The surface we are looking at belongs to D,D-heptose 1,7-bisphosphate phosphatase from Hirschia. It consists mainly of a helix and a neighbouring strand, with charged residues around the rim, and a nanobody covers it.

Here is the target: MNKREYSSPKRPALFLDRDGVINVDKGYVDTPDGFEFIPGAIDTIAAFNKANWRVFVVTNQTGIAHGHYTEEDMFRVHAYMQSQLSKHNASIDRIYYCPYDIRGSVTRYCIESEDRKPASGMLLKAMEDFPTIEEASFLIGDKPTDITAAQGAGIKSYLFKADNLLEFVQTIKDENIQKVFDSAS

And here is the starting nanobody: QVQLQESGGGLVQAGGSLRLSCAASGRTLSLYAMGWFRQAPGKEREFVTAIIWGGDYTNYADSVKGRFTISRDNAKNTAYLQMNSLKPEDTAVYYCAGFGIDPERGLSLYFYWGQGTQVTVSS

The two are predicted to dock like this:
């Protein structure tokens, strides 16, 4: 852990699922060529960066446990994602992933893990790594397991069921979220 | 841990060229991209360019496209930034950045930063 980040002032955090929130869910996105941003995803991340929020990704990557792609494949997709975000003045502070599934086919990944959503391990790790204003923070996911993971970590959450992430977030009735878009005006 | 060290900065006249180097050391097999950001006095750090390992994926900020070229030497664990047709507005501290895993944090991807090198473009 970087000591500079640990000593930083507390900041609110936006937690994002990856598949179905940041990128179009195509089943097993395993190459940069297969990675397509959901409309409004880049703009959402940029807006929260500008408002001095932390932005984290918390993603189950069970395709690894099922042998559909490797951790190296996933790392290249995430490096691509971060590079594209950077081109648009956006960034993710840290990406947390869980490659484990007890029902997988690749033996070394057939492990029960507290990081696998609906468990809260990835959110708790992010808040341990970065001083966080938890009561202002929230998660956006597209599955009930995301909501349960946020609840177990004491973090507010919203289920994304729209076509554009930015428009969805702007509809959330929360004073801390609305301040993000007030300051961006 | 991964350590990044920039070199090659300096003073150059407008229209000139510089080549920056970023040498990665430590657990370099854990890096999946390298790139460059820059920060002018009183401004926010901005993206310049990046190259992703294993796929010839590069991208550039619009302000440098056509003038700057990123490349890498895997044998030396080094990324290079060739800067041509330099302008006074390119004056900044240039930071090398890396993206990869942090073995001590387990299952998380980490952004690594160099200490920066000054580039000054005089008219």
């Amino acid at each position: 852990m970087n000591k500079r980040e640990y000593s930083s002032p507390k900041r609110p955090a936006l937690f994002l699922d990856r598949d179905g929130v940041i990128n179009v869910d195509k089943g097993y996105v395993d190459t940069p060529d297969g990675f397509e941003f959901i409309p409004g995803a880049i703009d959402t991340i940029a807006a929260f960066n500008k408002a001095n929020w932390r932005v984290f990704v918390v993603t189950n990557q069970t395709g690894i446990a099922h042998g559909h792609y490797t951790e190296e494949d996933m790392f290249r997709v995430h490096a691509y994602m971060q590079s594209q975000l950077s081109k648009h003045n956006a960034s993710i502070d840290r990406i947390y992933y869980c490659p484990y599934d007890i029902r997988g086919s690749v033996t070394r990944y057939c492990i029960e893990s507290e990081d696998r959503k609906p468990a809260s391990g990835m959110l708790l790790k992010a808040m341990e790594d970065f001083p966080t204003i938890e009561e202002a923070s929230f998660l956006i996911g597209d599955k009930p397991t995301d909501i349960t993971a946020a609840q177990g970590a004491g973090i507010k959450s919203y289920l994304f069921k729209a076509d554009n992430l930015l428009e969805f977030v702007q509809t959330i009735k929360d004073e801390n979220i609305q301040k993000v878009f007030d300051s961006a005006s | 841990q991964v350590q990044l060290q920039e070199s090659g900065g300096g003073l150059v006249q407008a229209g000139g060229s510089l080549r920056l180097s970023c040498a990665a050391s430590g657990r370099t097999l854990s890096l999946y991209a390298m790139g460059w950001f820059r920060q002018a006095p009183g401004k926010e750090r901005e993206f310049v360019t990046a190259i992703i390992w294993g796929g010839d994926y590069t991208n550039y900020a619009d302000s440098v496209k056509g003038r700057f070229t990123i490349s890498r030497d895997n044998a030396k664990n080094t990324a290079y930034l060739q800067m041509n047709s330099l302008k006074p507005e390119d004056t900044a501290v240039y930071y090398c950045a890396g993206f990869g895993i942090d073995p001590e944090r387990g299952l998380s991807l980490y952004f690594y930063w160099g200490q920066g090198t000054q580039v000054t473009v005089s008219s």

Every structure and binding effect you will meet is computed, with no laboratory measurement behind it. Numbering runs sequentially along each chain, without an antibody scheme, and residues are the nanobody's unless I assign them to the target.

At the start, all three CDR loops and two framework phenylalanines rest against the helix, while CDR3 also pairs its backbone with the strand. Each trial modifies the best design so far, which I call the baseline.

Trial 1 makes three CDR3 replacements: Gly106→Pro, Tyr110→Gly and Phe111→Trp. This variant is predicted to bind far more tightly than the baseline. Trp111 keeps the contact with target Gln82 and adds a hydrogen bond to the backbone of target Ile92, which phenylalanine cannot offer. Position 110 largely releases target Arg94, while Arg105 settles against target Arg94 and Tyr6. Pro106 makes no lasting contact but may stiffen the loop. We cannot divide the credit, and all three carry forward.

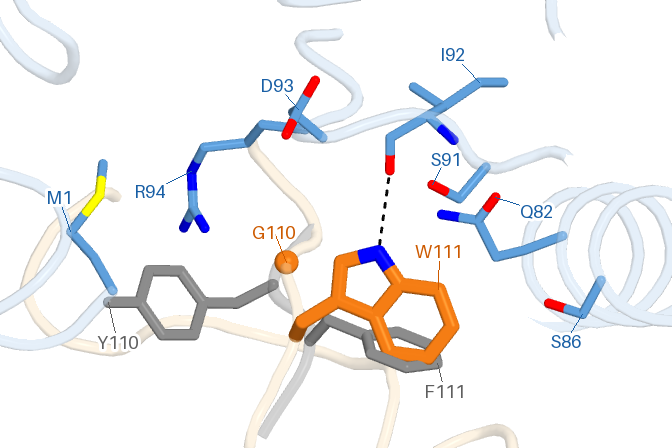
Phe111→Trp and Tyr110→Gly near target Gln82, Ile92 and Arg94, with old side chains gray, new ones orange and target residues blue. The close-ups each come from a single predicted structure, whose polar contacts are dashed; a bond that most other predictions lack is treated as absent in the text.

Trial 2 pairs Tyr32→Ile in CDR1 with Asp102→Phe in CDR3. Following these, the target is expected to be bound about as well as before. Ile32 still touches target Phe75 but loses the hydrogen bond to target Glu72, so that bond seems dispensable. Phe102 lies against target Arg94. The baseline stays.

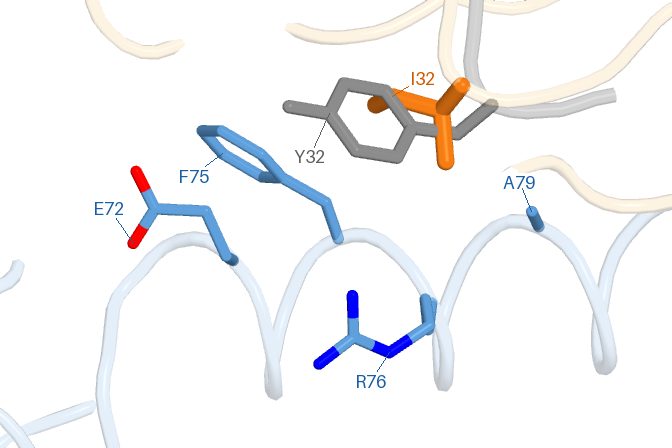
Tyr32→Ile beside target Glu72 and Phe75.

Trial 3 tries Ile52→Val in CDR2 and Phe99→Arg in CDR3. Predicted affinity comes out far behind the baseline, and no reliable binding arrangement emerges. Ile52 normally covers target Ala79 and Tyr80, and Phe99 meets target Gln82 and Ile95. Burying a charge where that ring sits is a plausible cause.

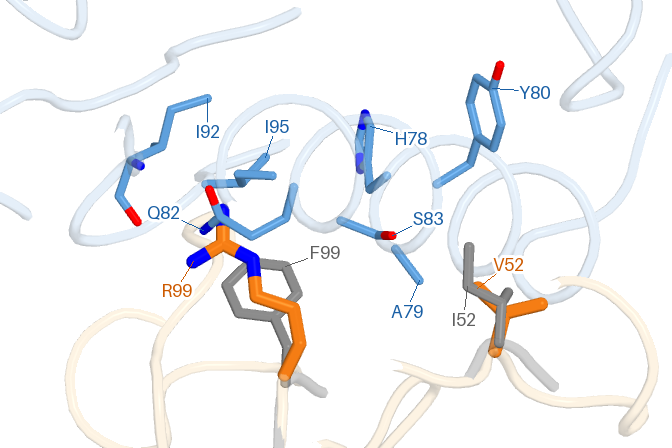
Ile52→Val and Phe99→Arg laid onto the baseline's pose, near target Ala79, Tyr80, Gln82 and Ile95.

Trial 4 combines Tyr32→Leu with Leu109→Lys. The modelled variant looks like a much worse binder, and its placement is uncertain. Leu109 sits among target Phe75, Ile95 and Tyr97, a hydrophobic setting ill suited to lysine. Since position 32 has already accepted isoleucine, I suspect the new charge.

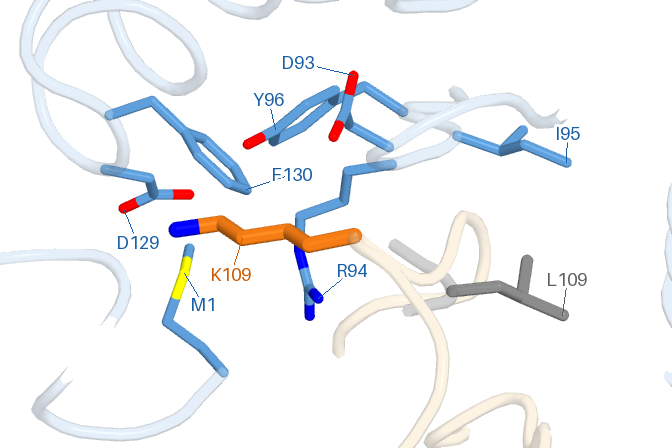
Leu109→Lys laid onto the baseline's pose, with target Arg94, Ile95 and Tyr96.

Trial 5 brings Asn59→Gln and Ile101→Val. By the prediction, this variant may well bind less tightly than the baseline. The longer amide trades a hydrogen bond with the backbone of target Ser83 for one with target Gln84, while Val101 still touches target Phe75. Either the shifted bond or the smaller side chain could be responsible.

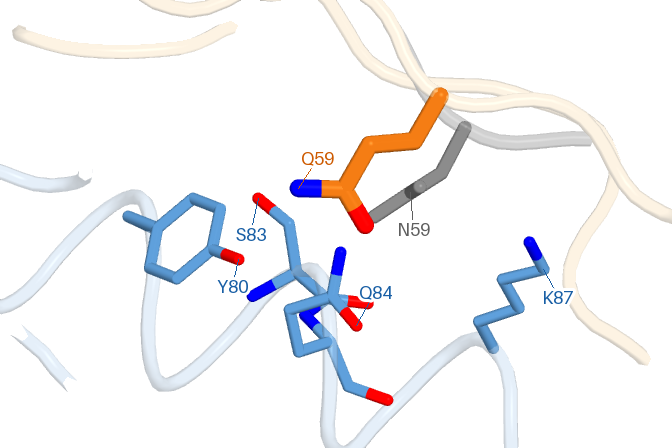
Asn59→Gln near target Ser83 and Gln84.

Trial 6 introduces Asn59→Ser, Phe99→Val and Leu107→Glu. The target is now expected to be bound far worse. Ser59 loses the bond to target Ser83, and Val99 touches target Ala79 instead of Gln82 and Ile95. Glu107 gains a salt bridge to target Lys125 but gives up the backbone bond to target Tyr97. Apparently one charge pair cannot repay those losses.

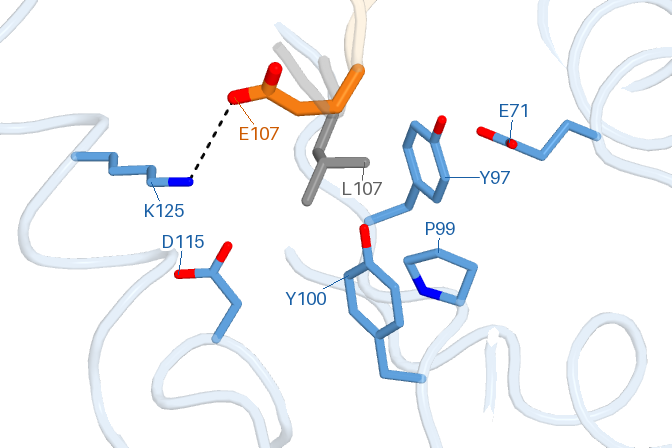
Leu107→Glu near target Tyr97 and Lys125.

Trial 7 makes Ala50→Thr, Tyr57→Asn and Ser108→Thr. Computed affinity comes out about even, so the baseline stays. Thr50 bonds to target Ser83, and Arg105 gains a salt bridge to target Glu128. Meanwhile, position 57 lets go of target Pro32 and Asp33, and position 108 loses its hydrogen bond to target Arg94. Gains and losses may cancel.

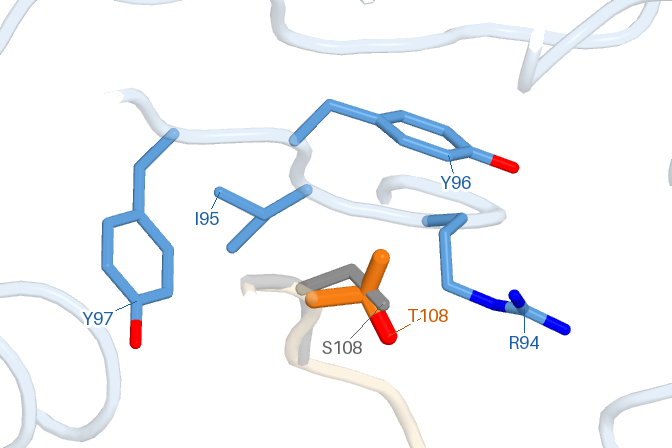
Ser108→Thr beside target Arg94 and Tyr96.

Trial 8 puts Ile101→Pro and Leu107→Gly into CDR3. As modelled, this looks like a better binder than the baseline. Proline keeps the contact with target Phe75. Glycine sheds leucine's packing against target Tyr97, Pro99 and Tyr100, yet preserves the backbone bond to that Tyr97. Arg105 leaves target Tyr6 for target Lys125 and a salt bridge with Glu128. Perhaps the loop now fits more comfortably. Both replacements carry forward.

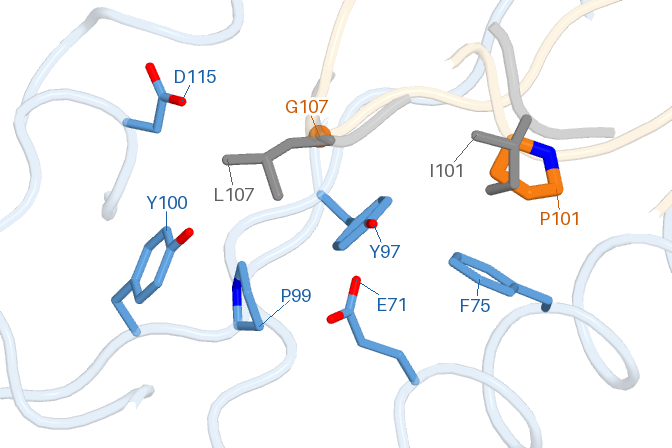
Leu107→Gly and Ile101→Pro near target Phe75 and Tyr97.

Trial 9 takes Ile52→Gly with Trp111→Asn. This variant is predicted to bind less tightly than the new baseline. Asn111 hydrogen-bonds to target Gln82 and the backbone of target Ile92 and Asp93. Glycine, however, abandons target Ala79 and Tyr80, and the CDR2 contacts rearrange, with Tyr57 leaving target Pro32 and Asp33. Ile52 may be what seats that loop.

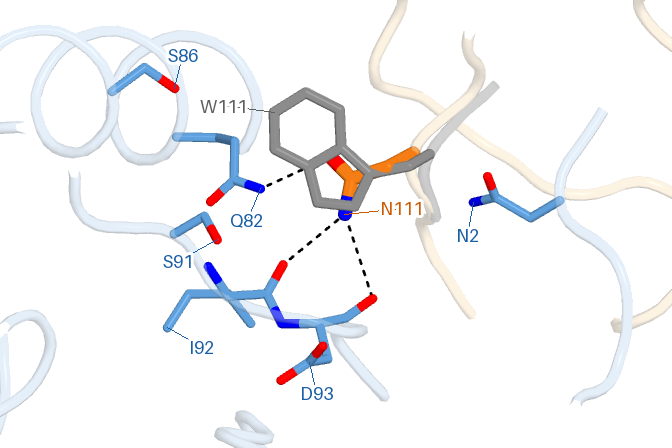
Trp111→Asn near target Gln82, Ile92 and Asp93.

Trial 10 changes three neighbours: Ser108→Ala, Leu109→Glu and Gly110→Pro. Afterwards, expected binding is far worse, with no dependable placement on the target. Alanine cannot keep serine's bond to target Arg94, glutamate brings charge to leucine's hydrophobic site, and proline may distort the backbone pairing. Any of these could contribute.

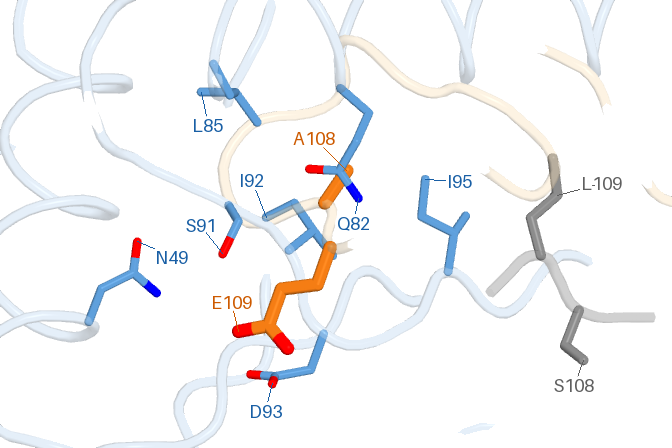
Leu109→Glu and Ser108→Ala laid onto the baseline's pose, with target Gln82, Ile92 and Ile95.

Trial 11 tests Gly54→Asp and Tyr112→Pro. Predicted affinity falls behind the baseline. The old residues only graze target Arg76 and Met1, respectively, and the new ones hold no contact. However, Trp111 loses its bond to target Ile92, suggesting that proline disturbs its neighbour.

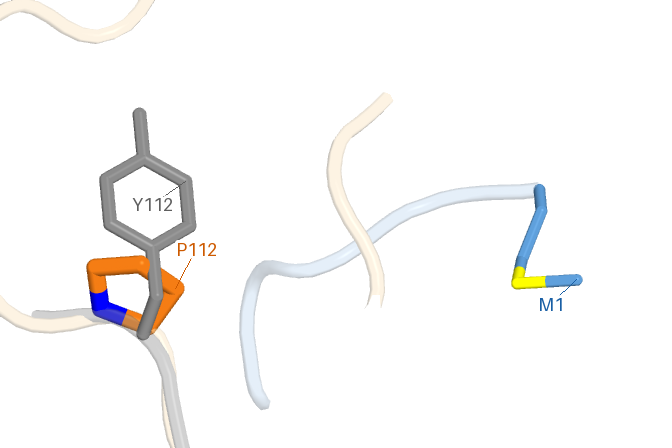
Tyr112→Pro with target Met1.

Trial 12 combines Phe99→Tyr, Pro101→Val and Leu109→Lys. In the computation this looks like a far worse binder, with no trustworthy structure for the complex. The three original residues together cover the patch around target Phe75 and Ile95. Lysine is again my suspect, though it is never tested alone.

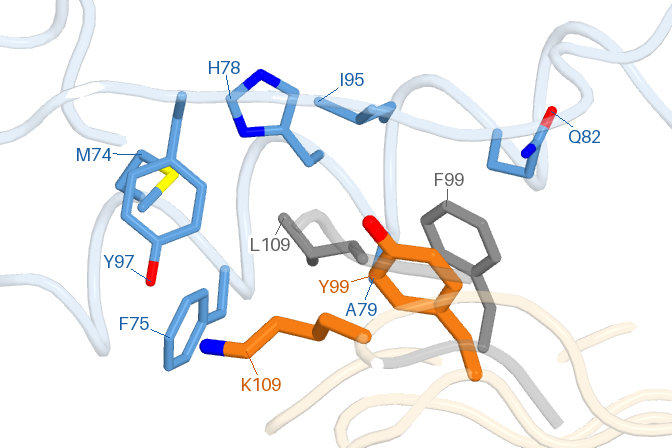
Leu109→Lys and Phe99→Tyr laid onto the baseline's pose, near target Phe75, His78 and Ile95.

Trial 13 joins Ser30→Arg in CDR1 to Trp111→Asn. The variant is predicted to bind about as tightly as the baseline, which stays. Arg30 makes a new salt bridge to target Glu72, and Asn111 repeats its hydrogen bonds. That points toward the missing Ile52 as the trouble in trial 9, unless the salt bridge here hides a cost of asparagine.

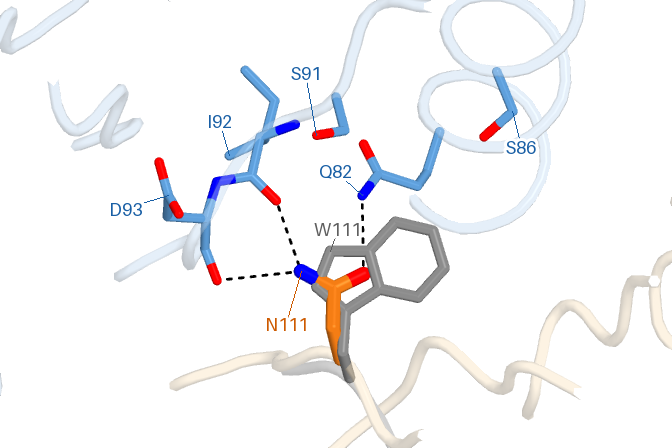
Trp111→Asn beside target Gln82, Ile92 and Asp93.

Trial 14 makes Gly107→Ala and Tyr112→Arg. With these, the target is expected to be bound less well. Ala107 keeps the backbone bond and adds packing against target Tyr97, while Arg112 finds no steady partner. Elsewhere, Asp102, Arg105 and Ser108 each lose an interaction with target Arg94, and Arg105 sits near the like charge of target Lys125. The cost may therefore be indirect.

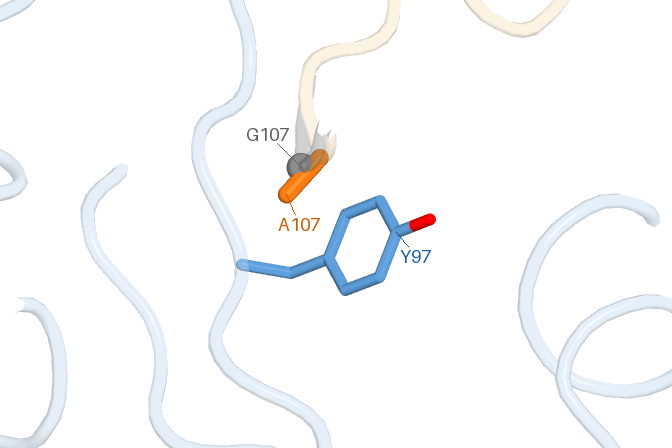
Gly107→Ala against target Tyr97.

Trial 15 tries Tyr57→Phe, Asp102→Glu and Leu109→Met. Modelled affinity comes out roughly level, and the baseline stands. Phe57 lacks the hydroxyl that bonds to target Asp33, and Glu102 loses the salt bridge to target Arg94. Met109 preserves the contact with target Phe75 and the backbone bond to target Ile95, so a flexible hydrophobic residue seems acceptable here.

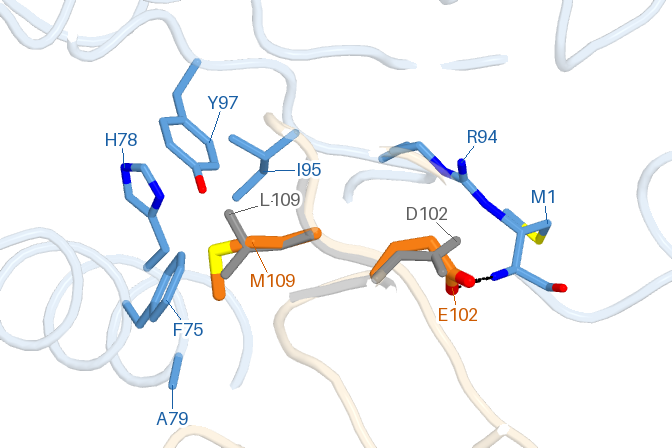
Leu109→Met and Asp102→Glu near target Phe75, Arg94 and Ile95.

Trial 16 pairs Phe99→Met with Leu109→Tyr. This looks, in prediction, like a worse binder than the baseline. Met99 keeps target Gln82 but loses target Ile95. Tyr109 hydrogen-bonds to the backbone of target Phe75 and Ala79, yet the loop's hold on target Arg94 loosens. The larger ring may displace the loop, or Phe99 may simply be missed.

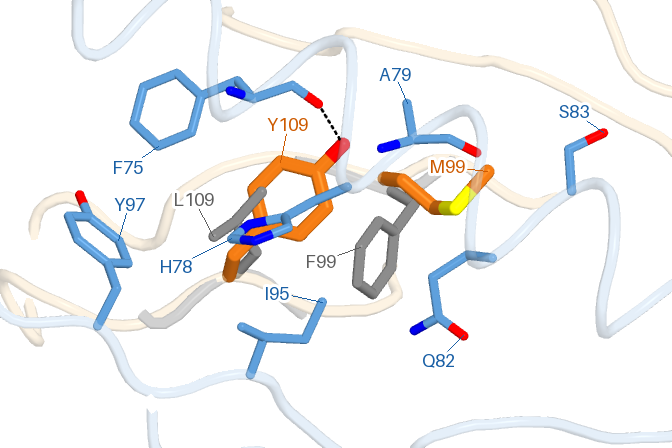
Leu109→Tyr and Phe99→Met near target Phe75, Ala79, Gln82 and Ile95.

Trial 17 brings Asp102→Leu and Ser108→Thr. By the prediction, this variant may well bind as tightly as the baseline, which is kept. Both new residues rest against target Arg94, although the salt bridge and hydrogen bond are gone. Covering that arginine seems to be enough.

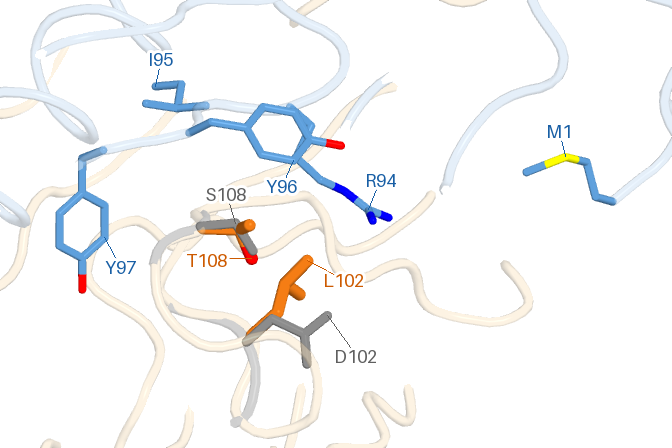
Ser108→Thr and Asp102→Leu beside target Arg94 and Tyr96.

The best design overall is therefore the one from trial 8, carrying Ile101→Pro, Gly106→Pro, Leu107→Gly, Tyr110→Gly and Phe111→Trp. It is predicted to bind far better than the start, with a confidently modelled interface.

Here is its sequence: QVQLQESGGGLVQAGGSLRLSCAASGRTLSLYAMGWFRQAPGKEREFVTAIIWGGDYTNYADSVKGRFTISRDNAKNTAYLQMNSLKPEDTAVYYCAGFGPDPERPGSLGWYWGQGTQVTVSS

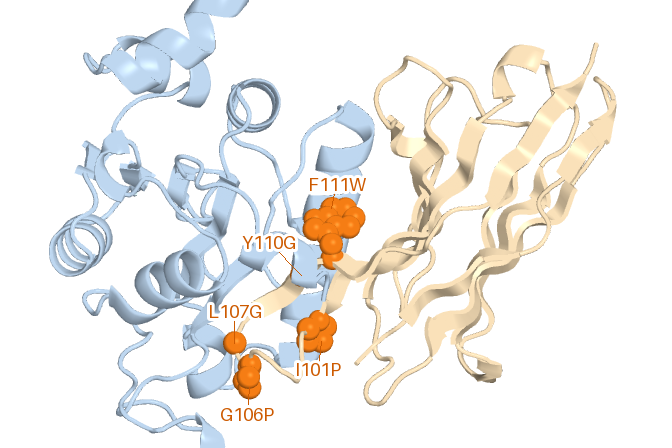
The final complex, with the target pale blue, the nanobody pale orange and side chains that differ from the start as orange spheres.

So what does this target want? The predictions favor a CDR3 whose backbone pairs with target Ile95 and Tyr97, supported by hydrophobic packing: phenylalanine at 99, and leucine or methionine at 109. They favor prolines at 101 and 106 with glycines at 107 and 110, although these gains come only in combinations. Position 111 suits a side chain that can donate a hydrogen bond to the target's backbone, such as tryptophan or perhaps asparagine. Along the helix, they favor keeping Ile52 and Asn59, while individual polar bonds from positions 32, 57, 102 and 108 appear negotiable.

What the predictions discourage is charge at 99 or 109, stripping the side chain from 52, and replacements that buy a new contact at the expense of CDR3's fit along the strand.